Scientist: The target is a Bacteroidota arsenate reductase (glutaredoxin): MKIYHNPRCRKSRETLQILLDNNIEVDIVEYLKHPLTKKEIKNILKLLGISAKELVRKGEKLFKNLYKGQDFSEEEYVNILFLHPILIERPIVVKYNRAVLGRPPINVLALLDGK

The starting design is a 74-residue minibinder: SGAEAQAAADEARQERLMKEAMRLLRDLLNKDDPQVDAIIARIREIVNDEDLPNEEFVRRMQEVLAAIRAVRAQ

In silico complex, binder last:
Amino acid sequence: MKIYHNPRCRKSRETLQILLDNNIEVDIVEYLKHPLTKKEIKNILKLLGISAKELVRKGEKLFKNLYKGQDFSEEEYVNILFLHPILIERPIVVKYNRAVLGRPPINVLALLDGK
Amino acid sequence: SGAEAQAAADEARQERLMKEAMRLLRDLLNKDDPQVDAIIARIREIVNDEDLPNEEFVRRMQEVLAAIRAVRAQ
């Protein structure tokens, strides 16, 4: 499994701990240090089954300062996430062709059921 | 203090440059265009460099603004 991880985020740490407690071999991607490509962001959105708008952390000061009061298309939101990795909601856990947001962290258990 | 006033002025200038870049890019953000992708990647490098001095941030963002205007003129 792969986790898109922010070590400063409590939910991200809790989600990783659930995976480790279940003896899962986890590839940890610190996307703030090694930013994602647009292709990777689009693949994550596809696997999550959500829009780019839904993945944006709109409560961030950066989002409010630059983008408040504007209406964006899907591709425009993808570019916003690409430009500003801090705006990507986290953690994201990927198992092959499936993904969940670890919010709440217990959501990751859906990936452990083997099906 | 003078250092705090300078830091606030620097931050305000960086924010204005970023807002102008996004304003000029707005109509281009819905394109799947390699030139636009390269410009967006360059902006990402600038804004995510935690150690970039303000003078260098400004210089590089001004180059980005020129590149955006060149793409828009096509």

How does it sit on the target?

Colleague: It uses two helices. On helix 1, binder M18, K19 and M22 cover target L66, Y67 and L83, while binder R26 forms a salt bridge with target E76. On helix 2, binder I40, I43 and R44 gather around target F82 and L83, and binder D37 pairs with target K38. All the structures and outcomes here are computed, not measured.

Scientist: Does the binder's E15I variant bind more tightly than the start?

Colleague: No, predicted binding is essentially unchanged. The helix 1 glutamate hydrogen-bonds to target N65, whereas isoleucine only grazes N65 and L66. A new salt bridge between binder E11 and target K61 may offset the loss. The start remains the running best.

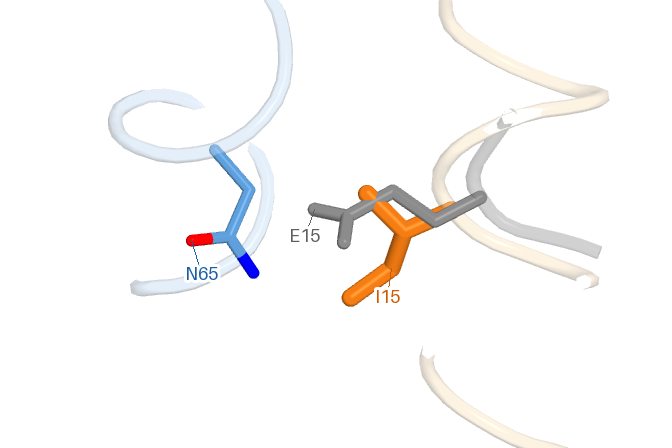
E15I beside target N65, with the old side chain gray, the new one orange and target residues blue. Only one of the repeated predictions is pictured each time, with dashes for its possible hydrogen bonds; the description keeps to bonds found in a majority of the models.

Scientist: True or false: K31T strengthens binding.

Colleague: False; computed binding stays about level. This loop lysine only brushes target E75, and threonine makes no lasting contact, so there seems little to lose.

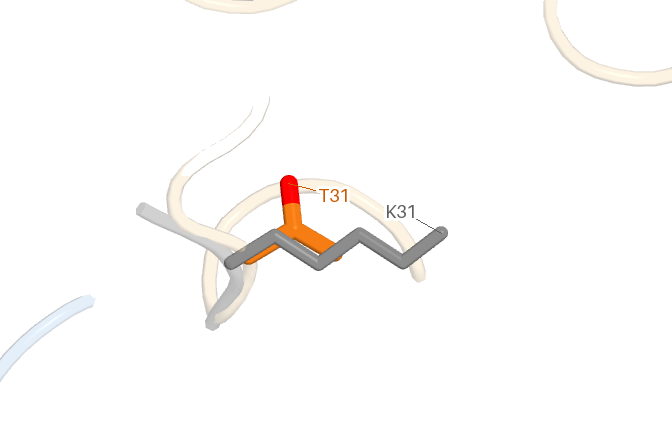
K31T, with no target residue near enough to draw.

Scientist: Does K19I hurt binding?

Colleague: Yes, it is predicted to. The helix 1 lysine lies against target L66, probably using its long hydrocarbon stem. Branched isoleucine may fit less well, but the variant has no reliable placement to confirm that.

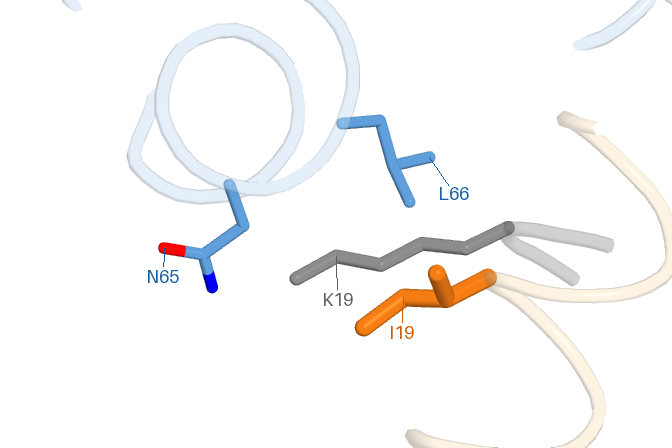
K19I with target N65 and L66.

Scientist: Would it be true to say that R44Y impairs recognition of the target?

Colleague: True, predicted recognition suffers greatly. From helix 2, arginine rests against target P35, F82 and L83 and hydrogen-bonds to the backbone of L36 and F82. A rigid ring with one hydroxyl probably cannot replace that network, and the variant's pose is uncertain.

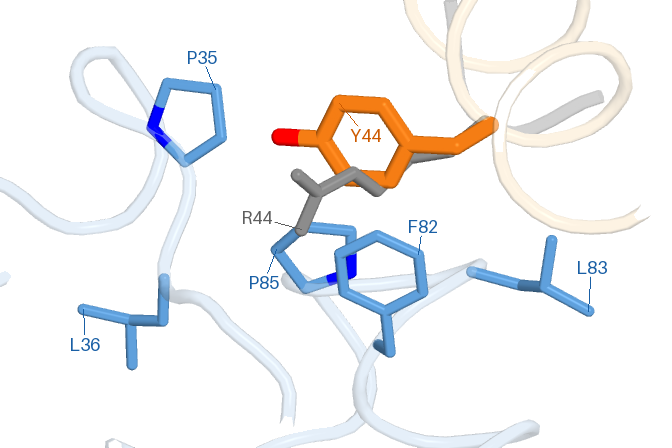
R44Y with target P35, L36, F82, L83 and P85.

Scientist: If R44W were adopted, would it be worth keeping?

Colleague: No, modelled binding declines, with no dependable pose. Tryptophan offers plenty of surface, but bulk apparently does not make up for arginine's bonds to the target backbone.

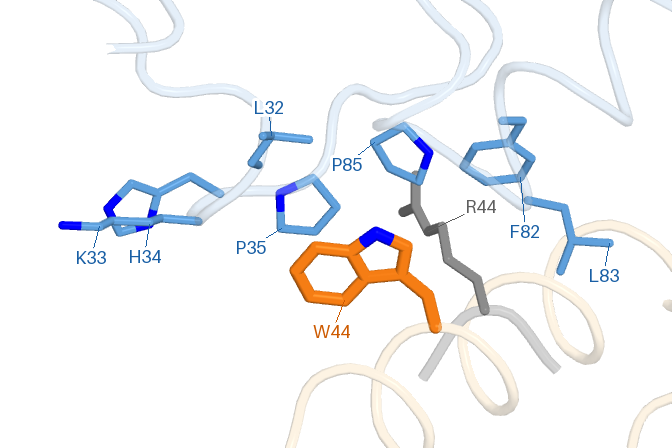
R44W amid target residues including P35, F82, L83 and P85.

Scientist: Does M18Q bind more tightly than the running best?

Colleague: No, it is expected to bind about as well. Methionine on helix 1 touches target L66, while the more polar glutamine finds no stable partner. Binder R44 gains contact with target P85, which may compensate.

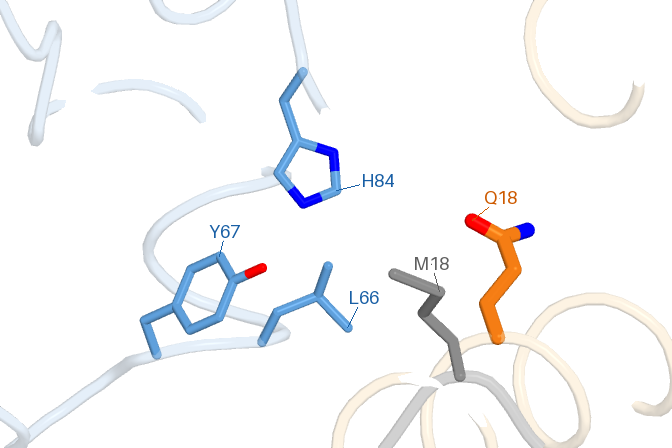
M18Q with target L66, Y67 and H84.

Scientist: True or false: D37Y strengthens binding.

Colleague: False; predicted binding weakens. Tyrosine removes the helix 2 charge that pairs with target K38. That is a plausible cause, although the variant cannot be placed with confidence.

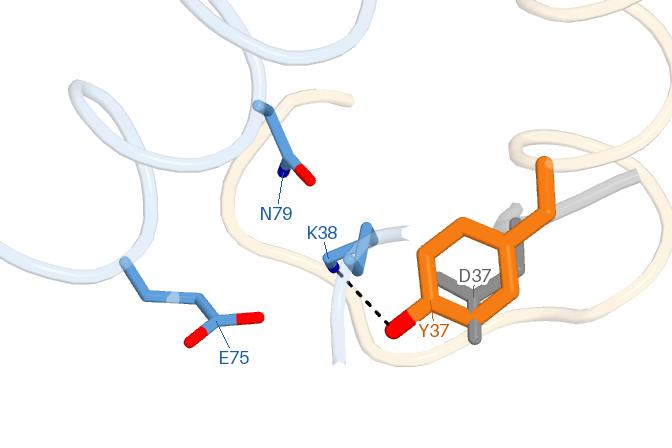
D37Y with target K38, E75 and N79.

Scientist: Does K19Y hurt binding?

Colleague: Yes, computed binding falls, and the pose is unresolved. Neither isoleucine nor tyrosine matches lysine beside target L66, suggesting that its flexibility or charge matters more than added hydrophobic surface.

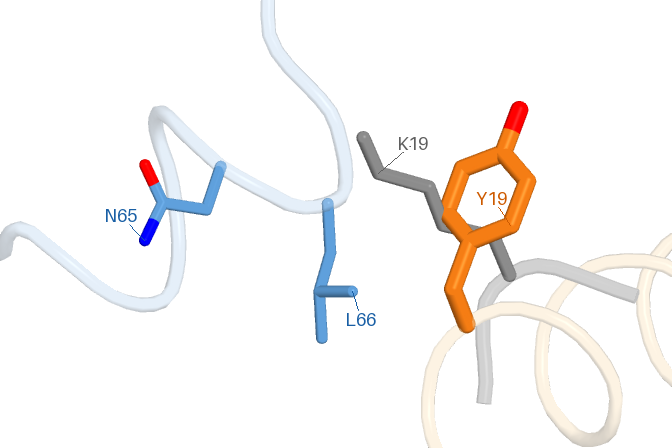
K19Y with target N65 and L66.

Scientist: Suppose I say V47Q would impair recognition. True?

Colleague: True, according to the prediction. This helix 2 valine only skims target L83, and glutamine's placement is uncertain, so the contacts do not explain the decline.

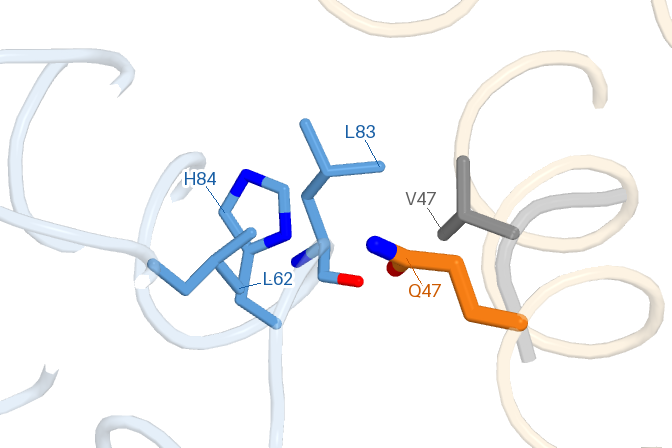
V47Q with target L62, L83 and H84.

Scientist: Would M22V be worth keeping?

Colleague: Yes, predicted binding improves greatly, making this the running best. Methionine on helix 1 contacts target Y67 and L83; valine sits against L66 and Y67. Binder K31 gains a backbone hydrogen bond to target N79, and binder D37 and R44 reach target F82 and P85, respectively. A compact hydrophobic residue may let the helices settle better, even though binder E15 loses its bond to target N65.

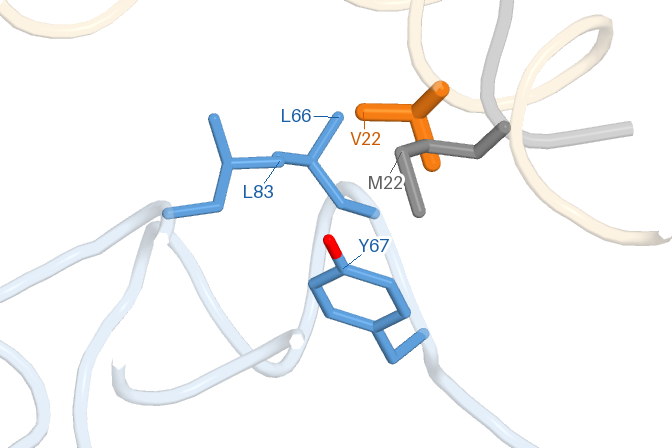
M22V with target L66, Y67 and L83.

Scientist: With M22V in place, does R44Y give tighter binding?

Colleague: No; modelled binding is far weaker, and no convincing pose emerges. Arginine now touches target P85 as well as its earlier partners, and tyrosine again seems unable to stand in.

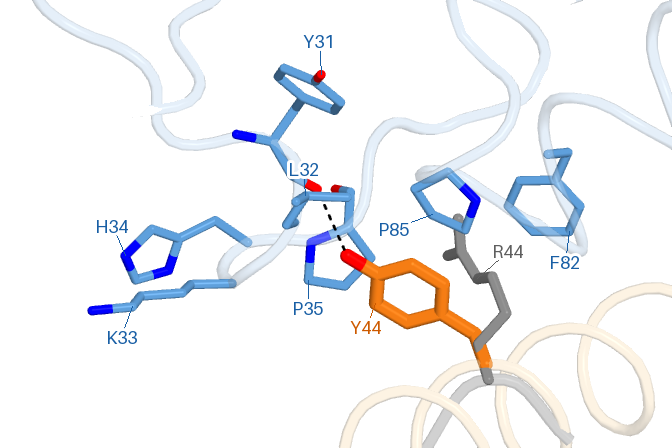
R44Y in the M22V design, with target residues including P35, F82 and P85.

Scientist: True or false: N48Q strengthens binding.

Colleague: True, predicted binding improves. In the running best, this helix 2 asparagine hardly reaches target L32. Glutamine, one methylene longer, hydrogen-bonds to the backbone of target K33 and lies against K33 and P35, so reach probably explains the gain. M22V/N48Q becomes the running best.

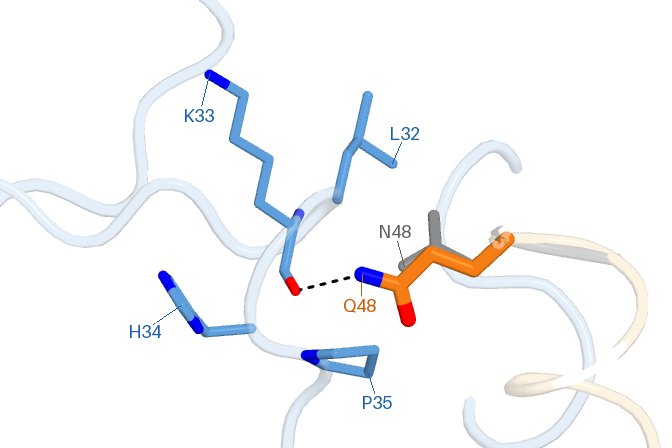
N48Q with target L32, K33, H34 and P35.

Scientist: Does N30F hurt binding?

Colleague: Yes, severely, in the prediction. The binder's loop asparagine rests against target E76. A large nonpolar ring may be a poor neighbor for that carboxylate, though the variant's geometry is too uncertain to tell.

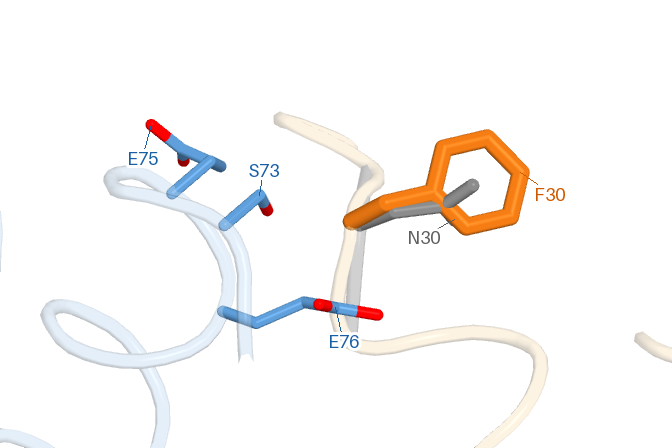
N30F with target S73, E75 and E76.

Scientist: R44I would impair recognition. True?

Colleague: True, computed recognition drops sharply, leaving no trustworthy pose. Isoleucine is hydrophobic, but it is shorter than arginine and its side chain cannot hydrogen-bond to the backbone of target L36 or F82, which likely matters.

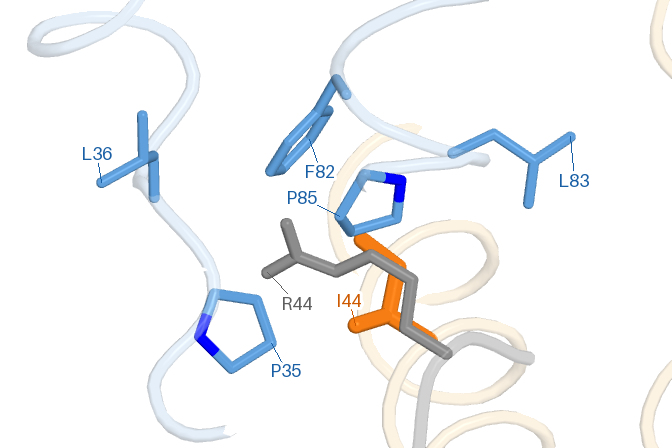
R44I laid onto the earlier design's pose, with target P35, L36, F82, L83 and P85.

Scientist: Would K31T be worth adopting in this background?

Colleague: Not especially; predicted binding barely changes. Lysine and threonine both hydrogen-bond to target N79 through the binder's backbone, which presumably makes the side chain unimportant. Lysine stays.

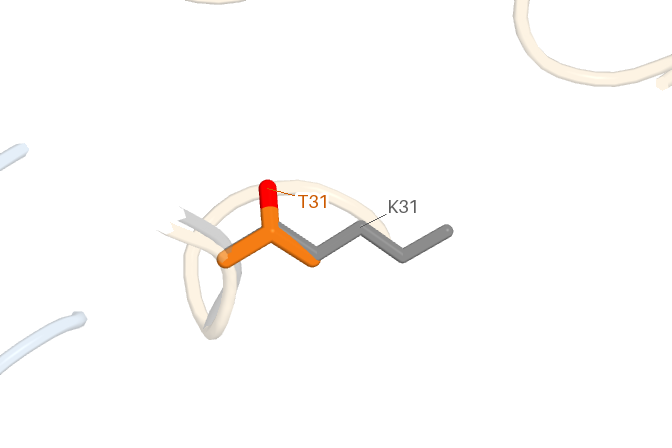
K31T in the M22V/N48Q design, with no target residue close enough to show.

Scientist: Does E15I, added to M22V/N48Q, bind more tightly than the running best?

Colleague: Yes, it is predicted to. Here glutamate scarcely touches target N65, while isoleucine packs against it. The pose shifts: binder E11 pairs with target K61, and binder N30 and the L29 backbone hydrogen-bond to target K38. Binder K19 and V22 leave target L66, and binder R26 releases target Q70. The mutation may help now because glutamate no longer has a hydrogen bond to give up. E15I/M22V/N48Q is the running best.

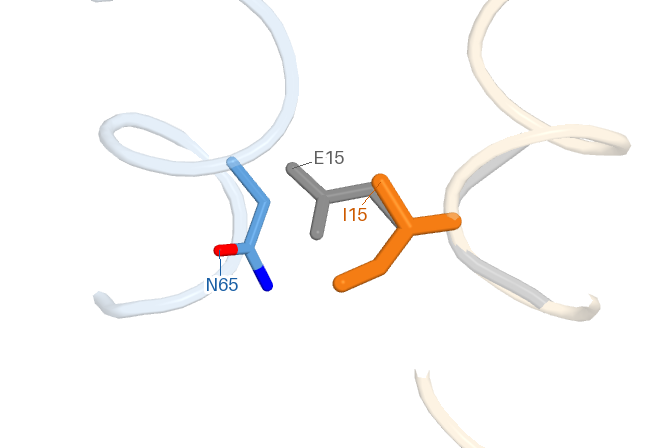
E15I beside target N65, with the old binder laid onto the new pose.

Scientist: True or false: R44S strengthens binding.

Colleague: False; expected binding is much weaker. In the shifted pose, arginine still contacts target P35 and P85 and bonds to the F82 backbone. Serine is probably too short for this, and the variant lacks a well-defined placement.

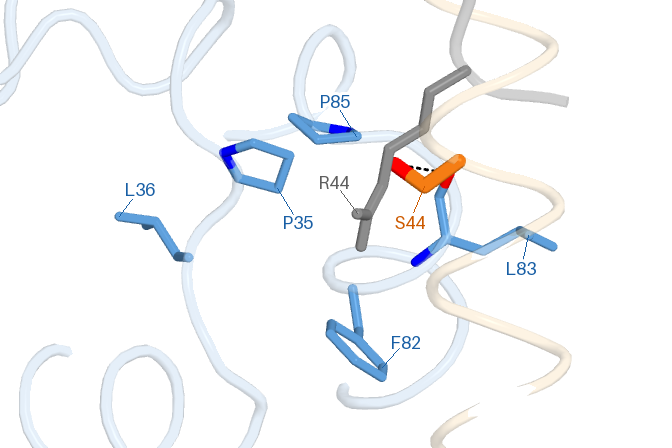
R44S with target P35, L36, F82, L83 and P85.

Scientist: Does E50D hurt binding?

Colleague: No, modelled binding is essentially unchanged. Either acid in this binder loop forms a salt bridge with target R8, so the shorter chain appears sufficient. Binder Q48 trades packing against target I86 for L32. Glutamate stays.

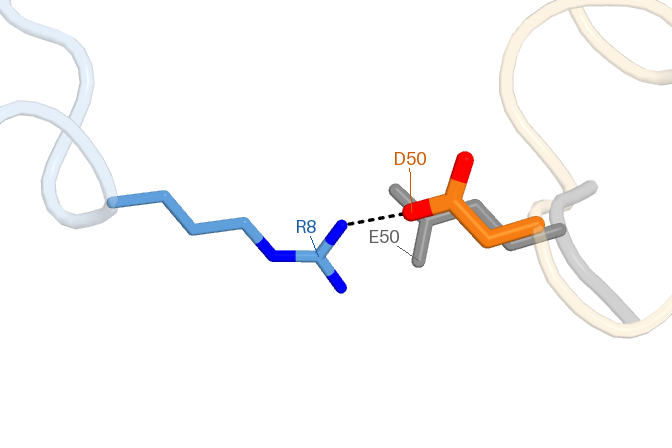
E50D with target R8.

Scientist: Is it true that I15H would impair recognition?

Colleague: True, predicted recognition worsens. Histidine retains the packing against target N65 and even adds a hydrogen bond to its backbone, but binder Q48 loses contact with target I86. That loss may contribute, though the contacts give no clear explanation.

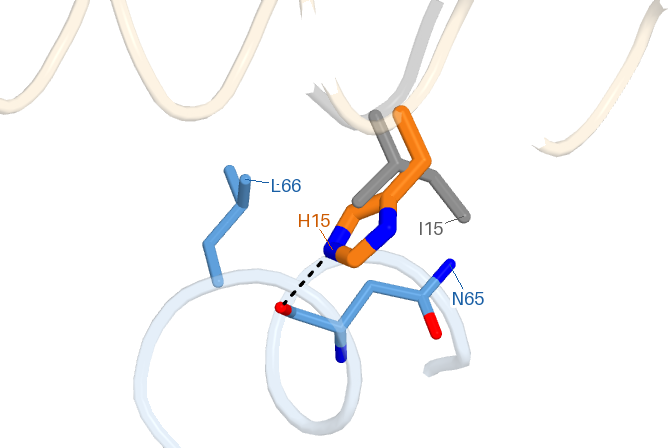
I15H with target N65 and L66.

Scientist: Which design comes out best overall?

Colleague: E15I/M22V/N48Q, which has a confidently modelled interface and is predicted to bind far better than the start. Its sequence is: SGAEAQAAADEARQIRLMKEAVRLLRDLLNKDDPQVDAIIARIREIVQDEDLPNEEFVRRMQEVLAAIRAVRAQ

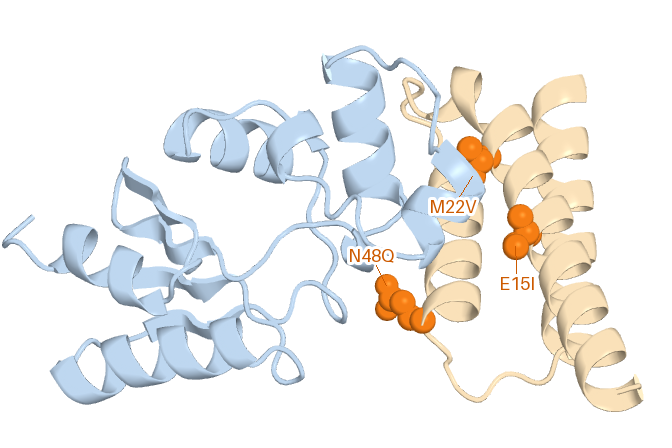
The whole final complex, with the target pale blue, the binder pale orange and side chains that differ from the start as orange spheres.

Scientist: What does this target want from a binder?

Colleague: The predictions favor arginine at binder position 44, able to lie along target P35 and P85 while hydrogen-bonding to the F82 backbone. Nearby, hydrophobic binder L25, I40 and I43 cover the target's F82 and L83 patch. Binder E11, R26 and E50 supply complementary charges for target K61, E76 and R8, respectively. Of those supporting positions, only 50 is varied, and either acid serves.

They also favor compact valine at binder position 22 against target Y67, and glutamine at 48, long enough to reach the backbone of the target loop around L32. With those present, isoleucine at binder position 15 helps beside target N65, although it is neutral in the starting design.

The binder changes to avoid are aromatic, branched or small replacements for R44, phenylalanine at 30 and histidine at 15. In the starting background, the predictions also disfavor isoleucine or tyrosine at 19, tyrosine at 37 and glutamine at 47. Overall, they favor side chains whose length and polarity fit their particular site over extra bulk.